Designing a minibinder against the BamA POTRA domain

The target is the POTRA domain of outer membrane protein assembly factor BamA from Haemophilus influenzae.

Target sequence: YDLRSARIIGNLGGMSAELEPLLSALHLNDTFRRSDIADVENAIKAKLGERGYGSATVNSVPDFDDANKTLAITLVVDAG

Starting binder sequence: SEKERLEAKVRRLQAEFDRIWEARLTDDSLSGQQKREAQQRLMELNPLLMATRRQLRAVEAAIAAAAQ

Modelled complex:
Amino acid sequence: YDLRSARIIGNLGGMSAELEPLLSALHLNDTFRRSDIADVENAIKAKLGERGYGSATVNSVPDFDDANKTLAITLVVDAG
Amino acid sequence: SEKERLEAKVRRLQAEFDRIWEARLTDDSLSGQQKREAQQRLMELNPLLMATRRQLRAVEAAIAAAAQ
């Protein structure tokens, strides 16, 4: 599957401008790997932790398109 | 304890979520119906995981406050 898109939603603790650039580590229109999304999840948690959100959680939810063999990723954040 | 119960619940839900996630990505033998069911279950599990983790955070905070 190729990565079609990625987005961040949820409770970002007012840090949208600091978290959105972390998506740049994902390679759109290229082979998706779960390790790449795991790295972004960890980067989000680390960034939130720097701002005092030490218990933040992040989950990635896929939306598969089998006709085009692509997926979209939604990273759901709860800063706490 | 309530903390231990919630921790066990998070582990079970996360393991199921990860299994379905990986199978949907890599298992070429899934039927069209199995793919739809997998997607539906992932959509159900996400809010359960988030809610359970929120409950666990609340219990941990209560324990920390009581230990002061």

Every structure and every effect on binding described here is computed, not measured in an experiment.

1. Problem: What does p.Arg53Phe, in binder helix 2, do to the starting design? Solution: Predicted binding is stronger, and this mutant becomes the parent sequence, the basis for further substitutions. Both side chains rest against target Thr57, and binder Arg57 gains contact with target Gly80. An aromatic ring may cover the threonine's methyl group better than a flexible, charged chain does.

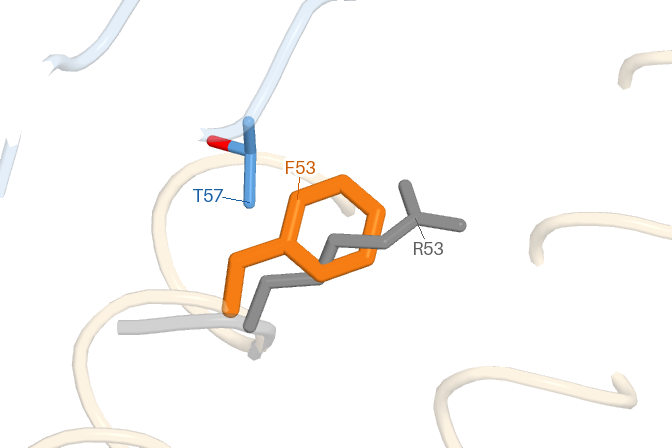
Close-up of p.Arg53Phe with target Thr57, showing the old side chain in gray, the new one in orange and the target in blue. In every panel, a dashed line is a polar contact in that particular model; the text counts only contacts that most of the models share.

2. Problem: How does p.Trp21Glu, in helix 1, fare? Solution: The mutant is expected to be a far weaker binder and is discarded. The tryptophan nestles among target Phe32, Arg34, Pro62, Phe64, Leu71 and Ile73 and hydrogen-bonds to the Ser60 backbone. With glutamate, the binder cannot be placed reliably, probably because a small, charged group suits this largely hydrophobic pocket poorly.

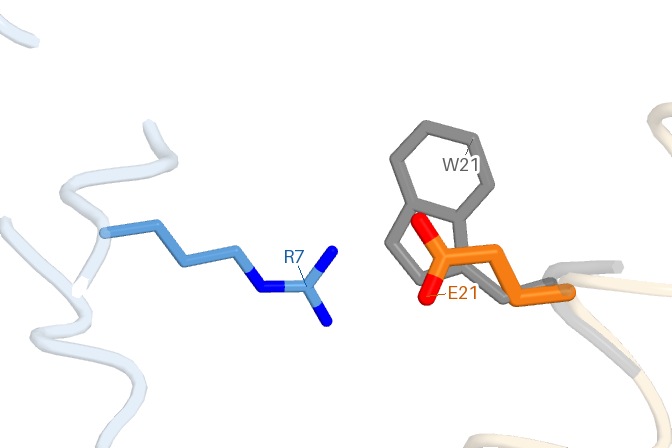
Close-up of p.Trp21Glu with target Arg7, the old binder laid onto the new pose.

3. Problem: What follows from p.Lys35His in helix 2? Solution: Predicted binding is far weaker, so lysine stays. Lysine only grazes target Tyr1 and Asp66, whereas histidine lies against Asp66. Binder Phe17 gains contacts, but binder Arg24 and Leu25 lose theirs with target Tyr1, and binder Arg57 loses a hydrogen bond to the target Ser55 backbone. These losses may contribute, though the local change hardly explains so large a drop.

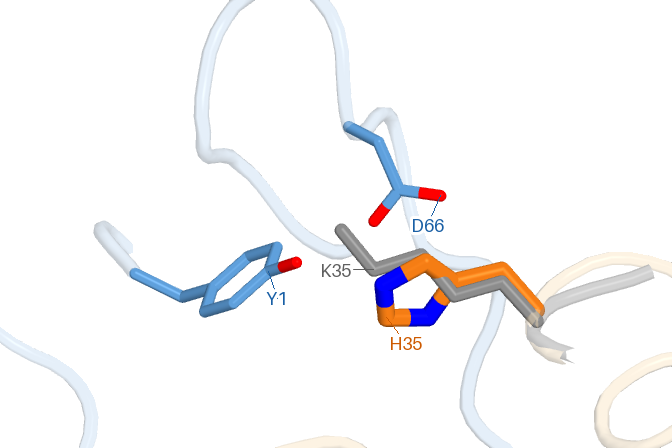
Close-up of p.Lys35His with target Tyr1 and Asp66.

4. Problem: What is the effect of p.Trp21Ile in helix 1? Solution: A weaker binder is expected, and the parent sequence stands. Isoleucine reaches only Arg34 and Pro62 of the target pocket and lacks the hydrogen bond to target Ser60. The salt bridge from binder Glu22 to target Arg34 also goes. Hydrophobicity alone seems insufficient without the bulk to fill the pocket.

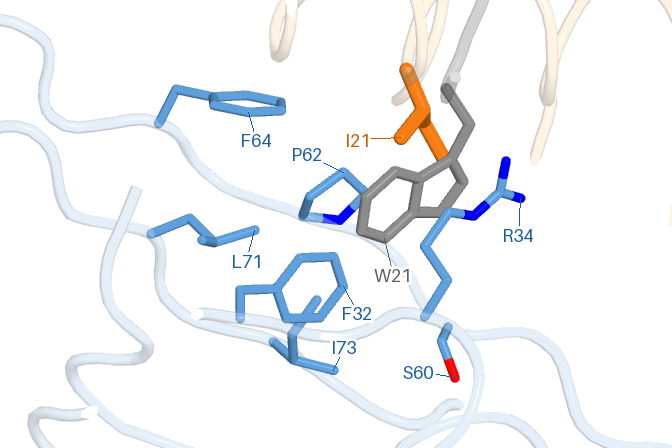
Close-up of p.Trp21Ile with target Phe32, Arg34, Ser60, Pro62, Phe64, Leu71 and Ile73.

5. Problem: How does p.Phe17Thr, in helix 1, compare with the parent sequence? Solution: Predicted binding is about the same, and phenylalanine is retained. The ring touches target Asn59, while threonine makes no lasting contact. Binder Trp21 and Glu22 lose interactions too, but a new hydrogen bond from binder Gln39 to the target Phe64 backbone may compensate.

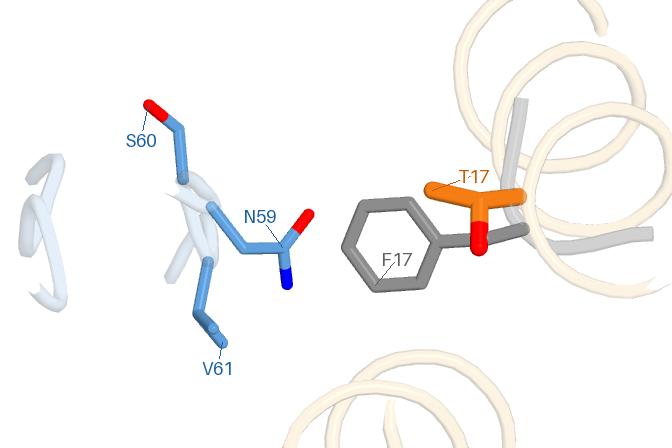
Close-up of p.Phe17Thr with target Asn59, Ser60 and Val61.

6. Problem: What happens with p.Trp21Phe + p.Lys35Arg, one substitution in each helix? Solution: The double mutant is expected to be a stronger binder and becomes the parent sequence. Phenylalanine keeps target Phe32, Arg34, Pro62, Phe64 and Leu71 within reach, giving up Ile73 and the Ser60 hydrogen bond. Arginine only brushes target Asp66, and binder Gln39 gains a hydrogen bond to the target Phe64 backbone. The pocket apparently accepts a smaller aromatic ring, but neither substitution can be credited alone.

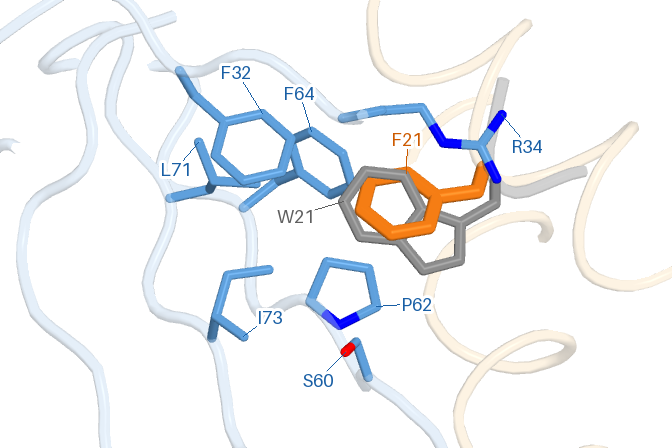
Close-up of p.Trp21Phe with target Phe32, Arg34, Ser60, Pro62, Phe64, Leu71 and Ile73.

7. Problem: What does the charge reversal p.Glu60Arg do in helix 2? Solution: It makes predicted binding stronger and is carried forward. Neither side chain touches the target consistently, and the only gain is between binder Phe17 and target Ser60. The contacts do not readily explain the result; longer-range electrostatics is one possibility.

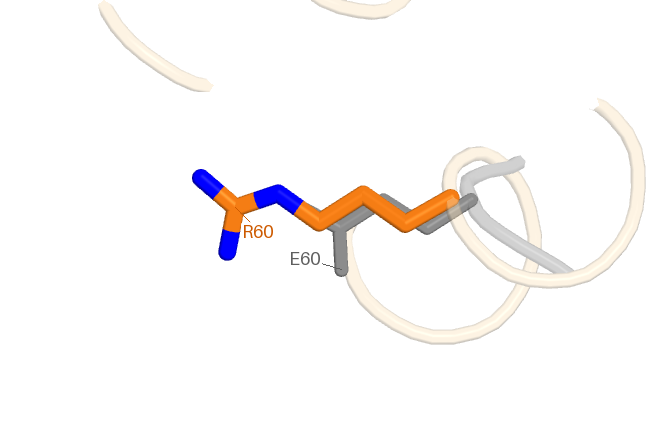
Close-up of p.Glu60Arg, with no target residue near enough to be drawn.

8. Problem: How does p.Phe17Thr fare in the present parent sequence? Solution: Predicted binding is far weaker, so phenylalanine remains. Threonine trades the ring's contacts with target Asn59 and Ser60 for Val61. Although new hydrogen bonds form elsewhere, those from binder Gln39 to the target Pro62 backbone and from binder Asn46 to target Asn59 disappear. The same substitution is neutral in mutant 5, so its cost appears to depend on the surrounding sequence.

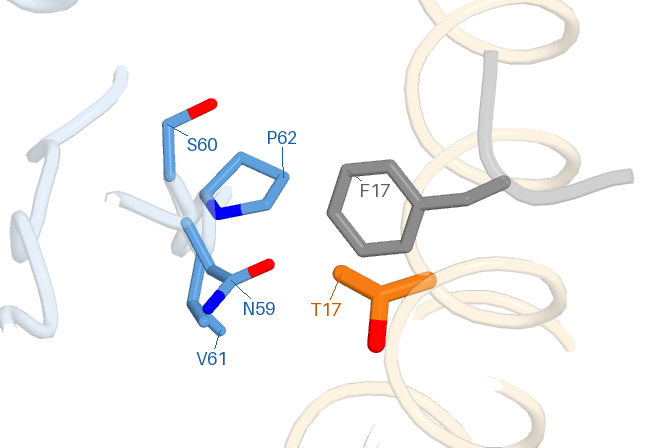
Close-up of p.Phe17Thr with target Asn59, Ser60, Val61 and Pro62.

9. Problem: What results from p.Arg24Ile in helix 1? Solution: This mutant is expected to be a weaker binder and is set aside. Arginine hydrogen-bonds to target Tyr1, lies against Phe64 and forms a salt bridge with Asp66. Isoleucine still touches Tyr1 and Phe64 but makes neither polar interaction. A short, branched side chain may fit this site poorly.

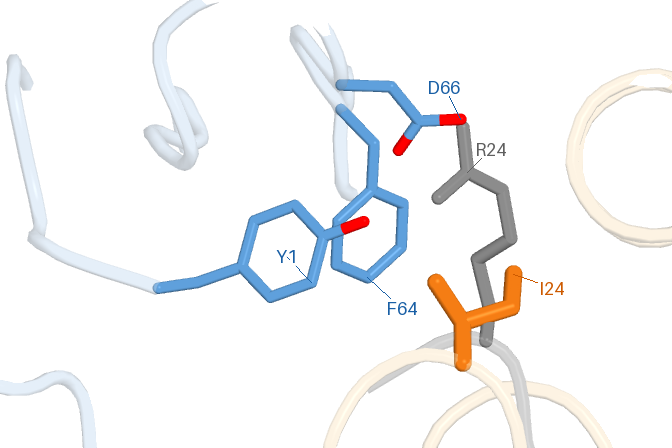
Close-up of p.Arg24Ile with target Tyr1, Phe64 and Asp66.

10. Problem: What is the effect of p.Asn46Ile in helix 2? Solution: Predicted binding is essentially unchanged, and asparagine stays. Isoleucine preserves contact with target Val61 but cannot hydrogen-bond to target Asn59. That bond seems dispensable here, or is offset by gains such as a hydrogen bond from binder Arg35 to target Tyr1.

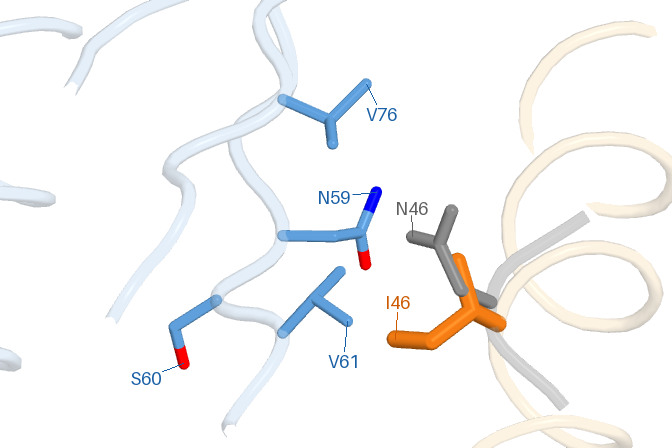
Close-up of p.Asn46Ile with target Asn59, Ser60, Val61 and Val76.

11. Problem: How does p.Gln14His, in helix 1, perform? Solution: The mutant is expected to bind about equally well and is not adopted. Glutamine only skims target Asn59, and histidine finds no steady partner, which suggests a peripheral position. New interactions of binder Arg35 with target Tyr1 and Asp66 bring no net benefit.

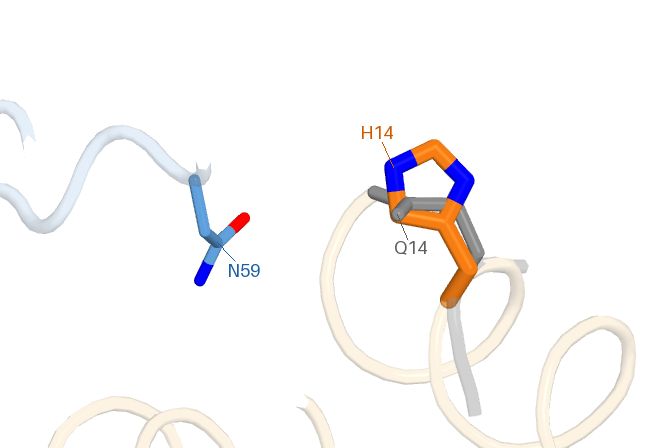
Close-up of p.Gln14His with target Asn59.

12. Problem: What follows from p.Met43Tyr in helix 2? Solution: Predicted binding is slightly stronger, and tyrosine enters the parent sequence. Methionine scarcely reaches target Val61, whereas tyrosine rests against it and hydrogen-bonds to target Asp63. Binder Phe17 also gains contact with that valine. A ring tipped with a hydroxyl plausibly suits these adjacent nonpolar and acidic residues.

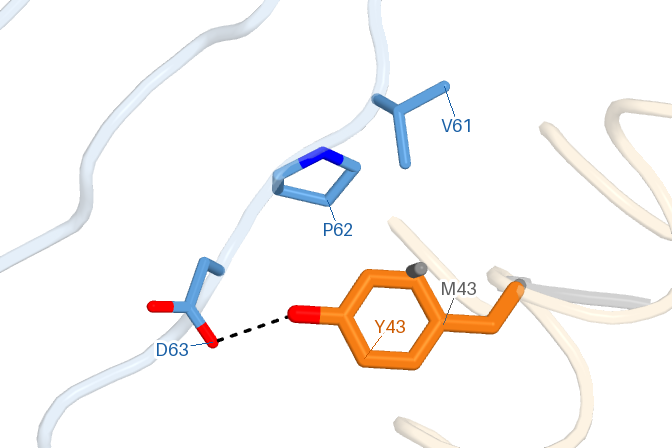
Close-up of p.Met43Tyr with target Val61, Pro62 and Asp63.

13. Problem: What happens with p.Gln39Met in helix 2? Solution: A far weaker binder is expected, so glutamine is kept. Its amide hydrogen-bonds to the backbone of target Pro62 and Phe64, while the methionine mutant yields no trustworthy bound arrangement. Methionine is similar in size but lacks the amide, so those bonds probably help anchor the binder.

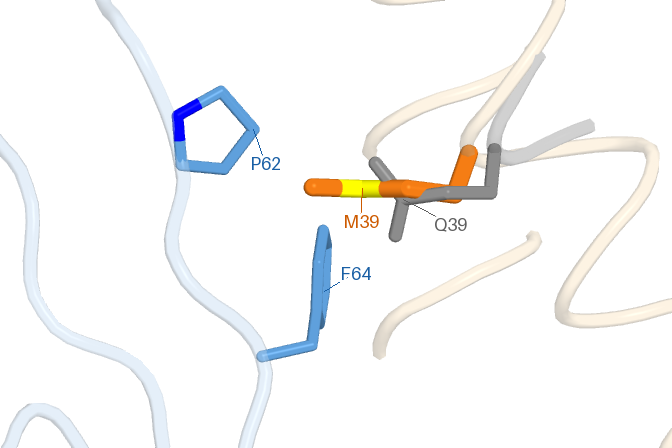
Close-up of p.Gln39Met with target Pro62 and Phe64, the old binder laid onto the new pose.

14. Problem: How does p.Arg24Met fare in helix 1? Solution: Predicted binding holds about level, and the parent sequence is unchanged. Methionine keeps contact with target Phe64 but loses the bonds to target Tyr1 and Asp66, both of which binder Arg35 now contacts. Isoleucine loses the same bonds in mutant 9, so its penalty may reflect shape more than charge, although the parent sequences differ.

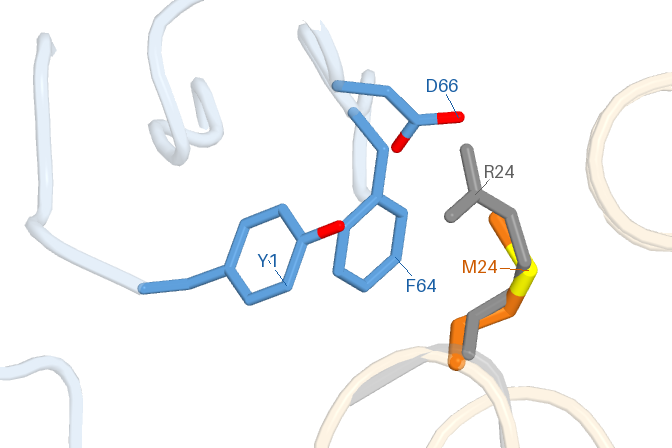
Close-up of p.Arg24Met with target Tyr1, Phe64 and Asp66.

15. Problem: What does p.Arg35Asn do in helix 2? Solution: Predicted binding is slightly weaker, so arginine remains. Both side chains make only glancing contact with target Asp66. Binder Leu25 loses target Tyr1, while binder Arg54 gains a salt bridge with target Asp78. Removing a positive charge near target Asp66 may account for the small cost.

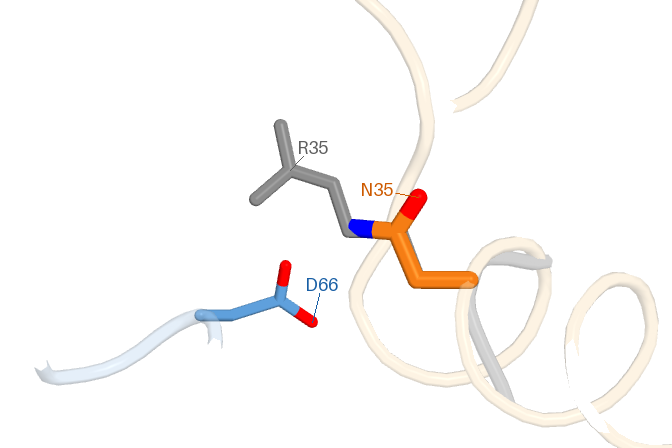
Close-up of p.Arg35Asn with target Asp66.

The best design overall is mutant 12, which carries p.Trp21Phe + p.Lys35Arg + p.Met43Tyr + p.Arg53Phe + p.Glu60Arg. Its interface is modelled with confidence, and it is expected to be a far stronger binder than the starting design.

Final binder sequence: SEKERLEAKVRRLQAEFDRIFEARLTDDSLSGQQRREAQQRLYELNPLLMATFRQLRAVRAAIAAAAQ

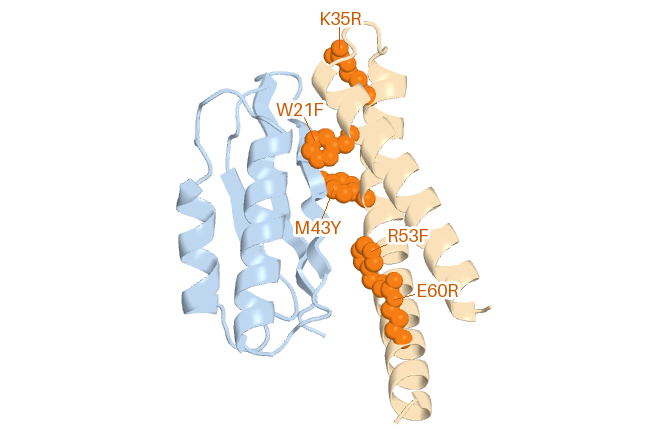
The final complex, with the target in pale blue, the binder in pale orange and the side chains that differ from the start as orange spheres.

On helix 1, the predictions favor an aromatic ring at position 21 to fill the pocket around target Phe32, Pro62 and Phe64, with binder Phe17 alongside target Asn59 to Val61. Position 24 does best with a long, flexible side chain against target Phe64. Binder Asp18 and Glu22 pair with target Arg34, and binder Leu25 covers the nearby aromatic residues, though these three positions are untested.

On helix 2, they favor glutamine at 39 for bonding to the target backbone, phenylalanine at 53 over target Thr57 and, modestly, tyrosine at 43 beside target Val61 and Asp63. Arginine is favored at 35 and 60 despite little direct contact, while positions 46 and, on helix 1, 14 tolerate the substitutions tried. The predictions argue against glutamate or isoleucine at 21, isoleucine at 24, histidine or, mildly, asparagine at 35, methionine at 39, and threonine at 17 once binder Phe21, Arg35 and Arg60 are in place.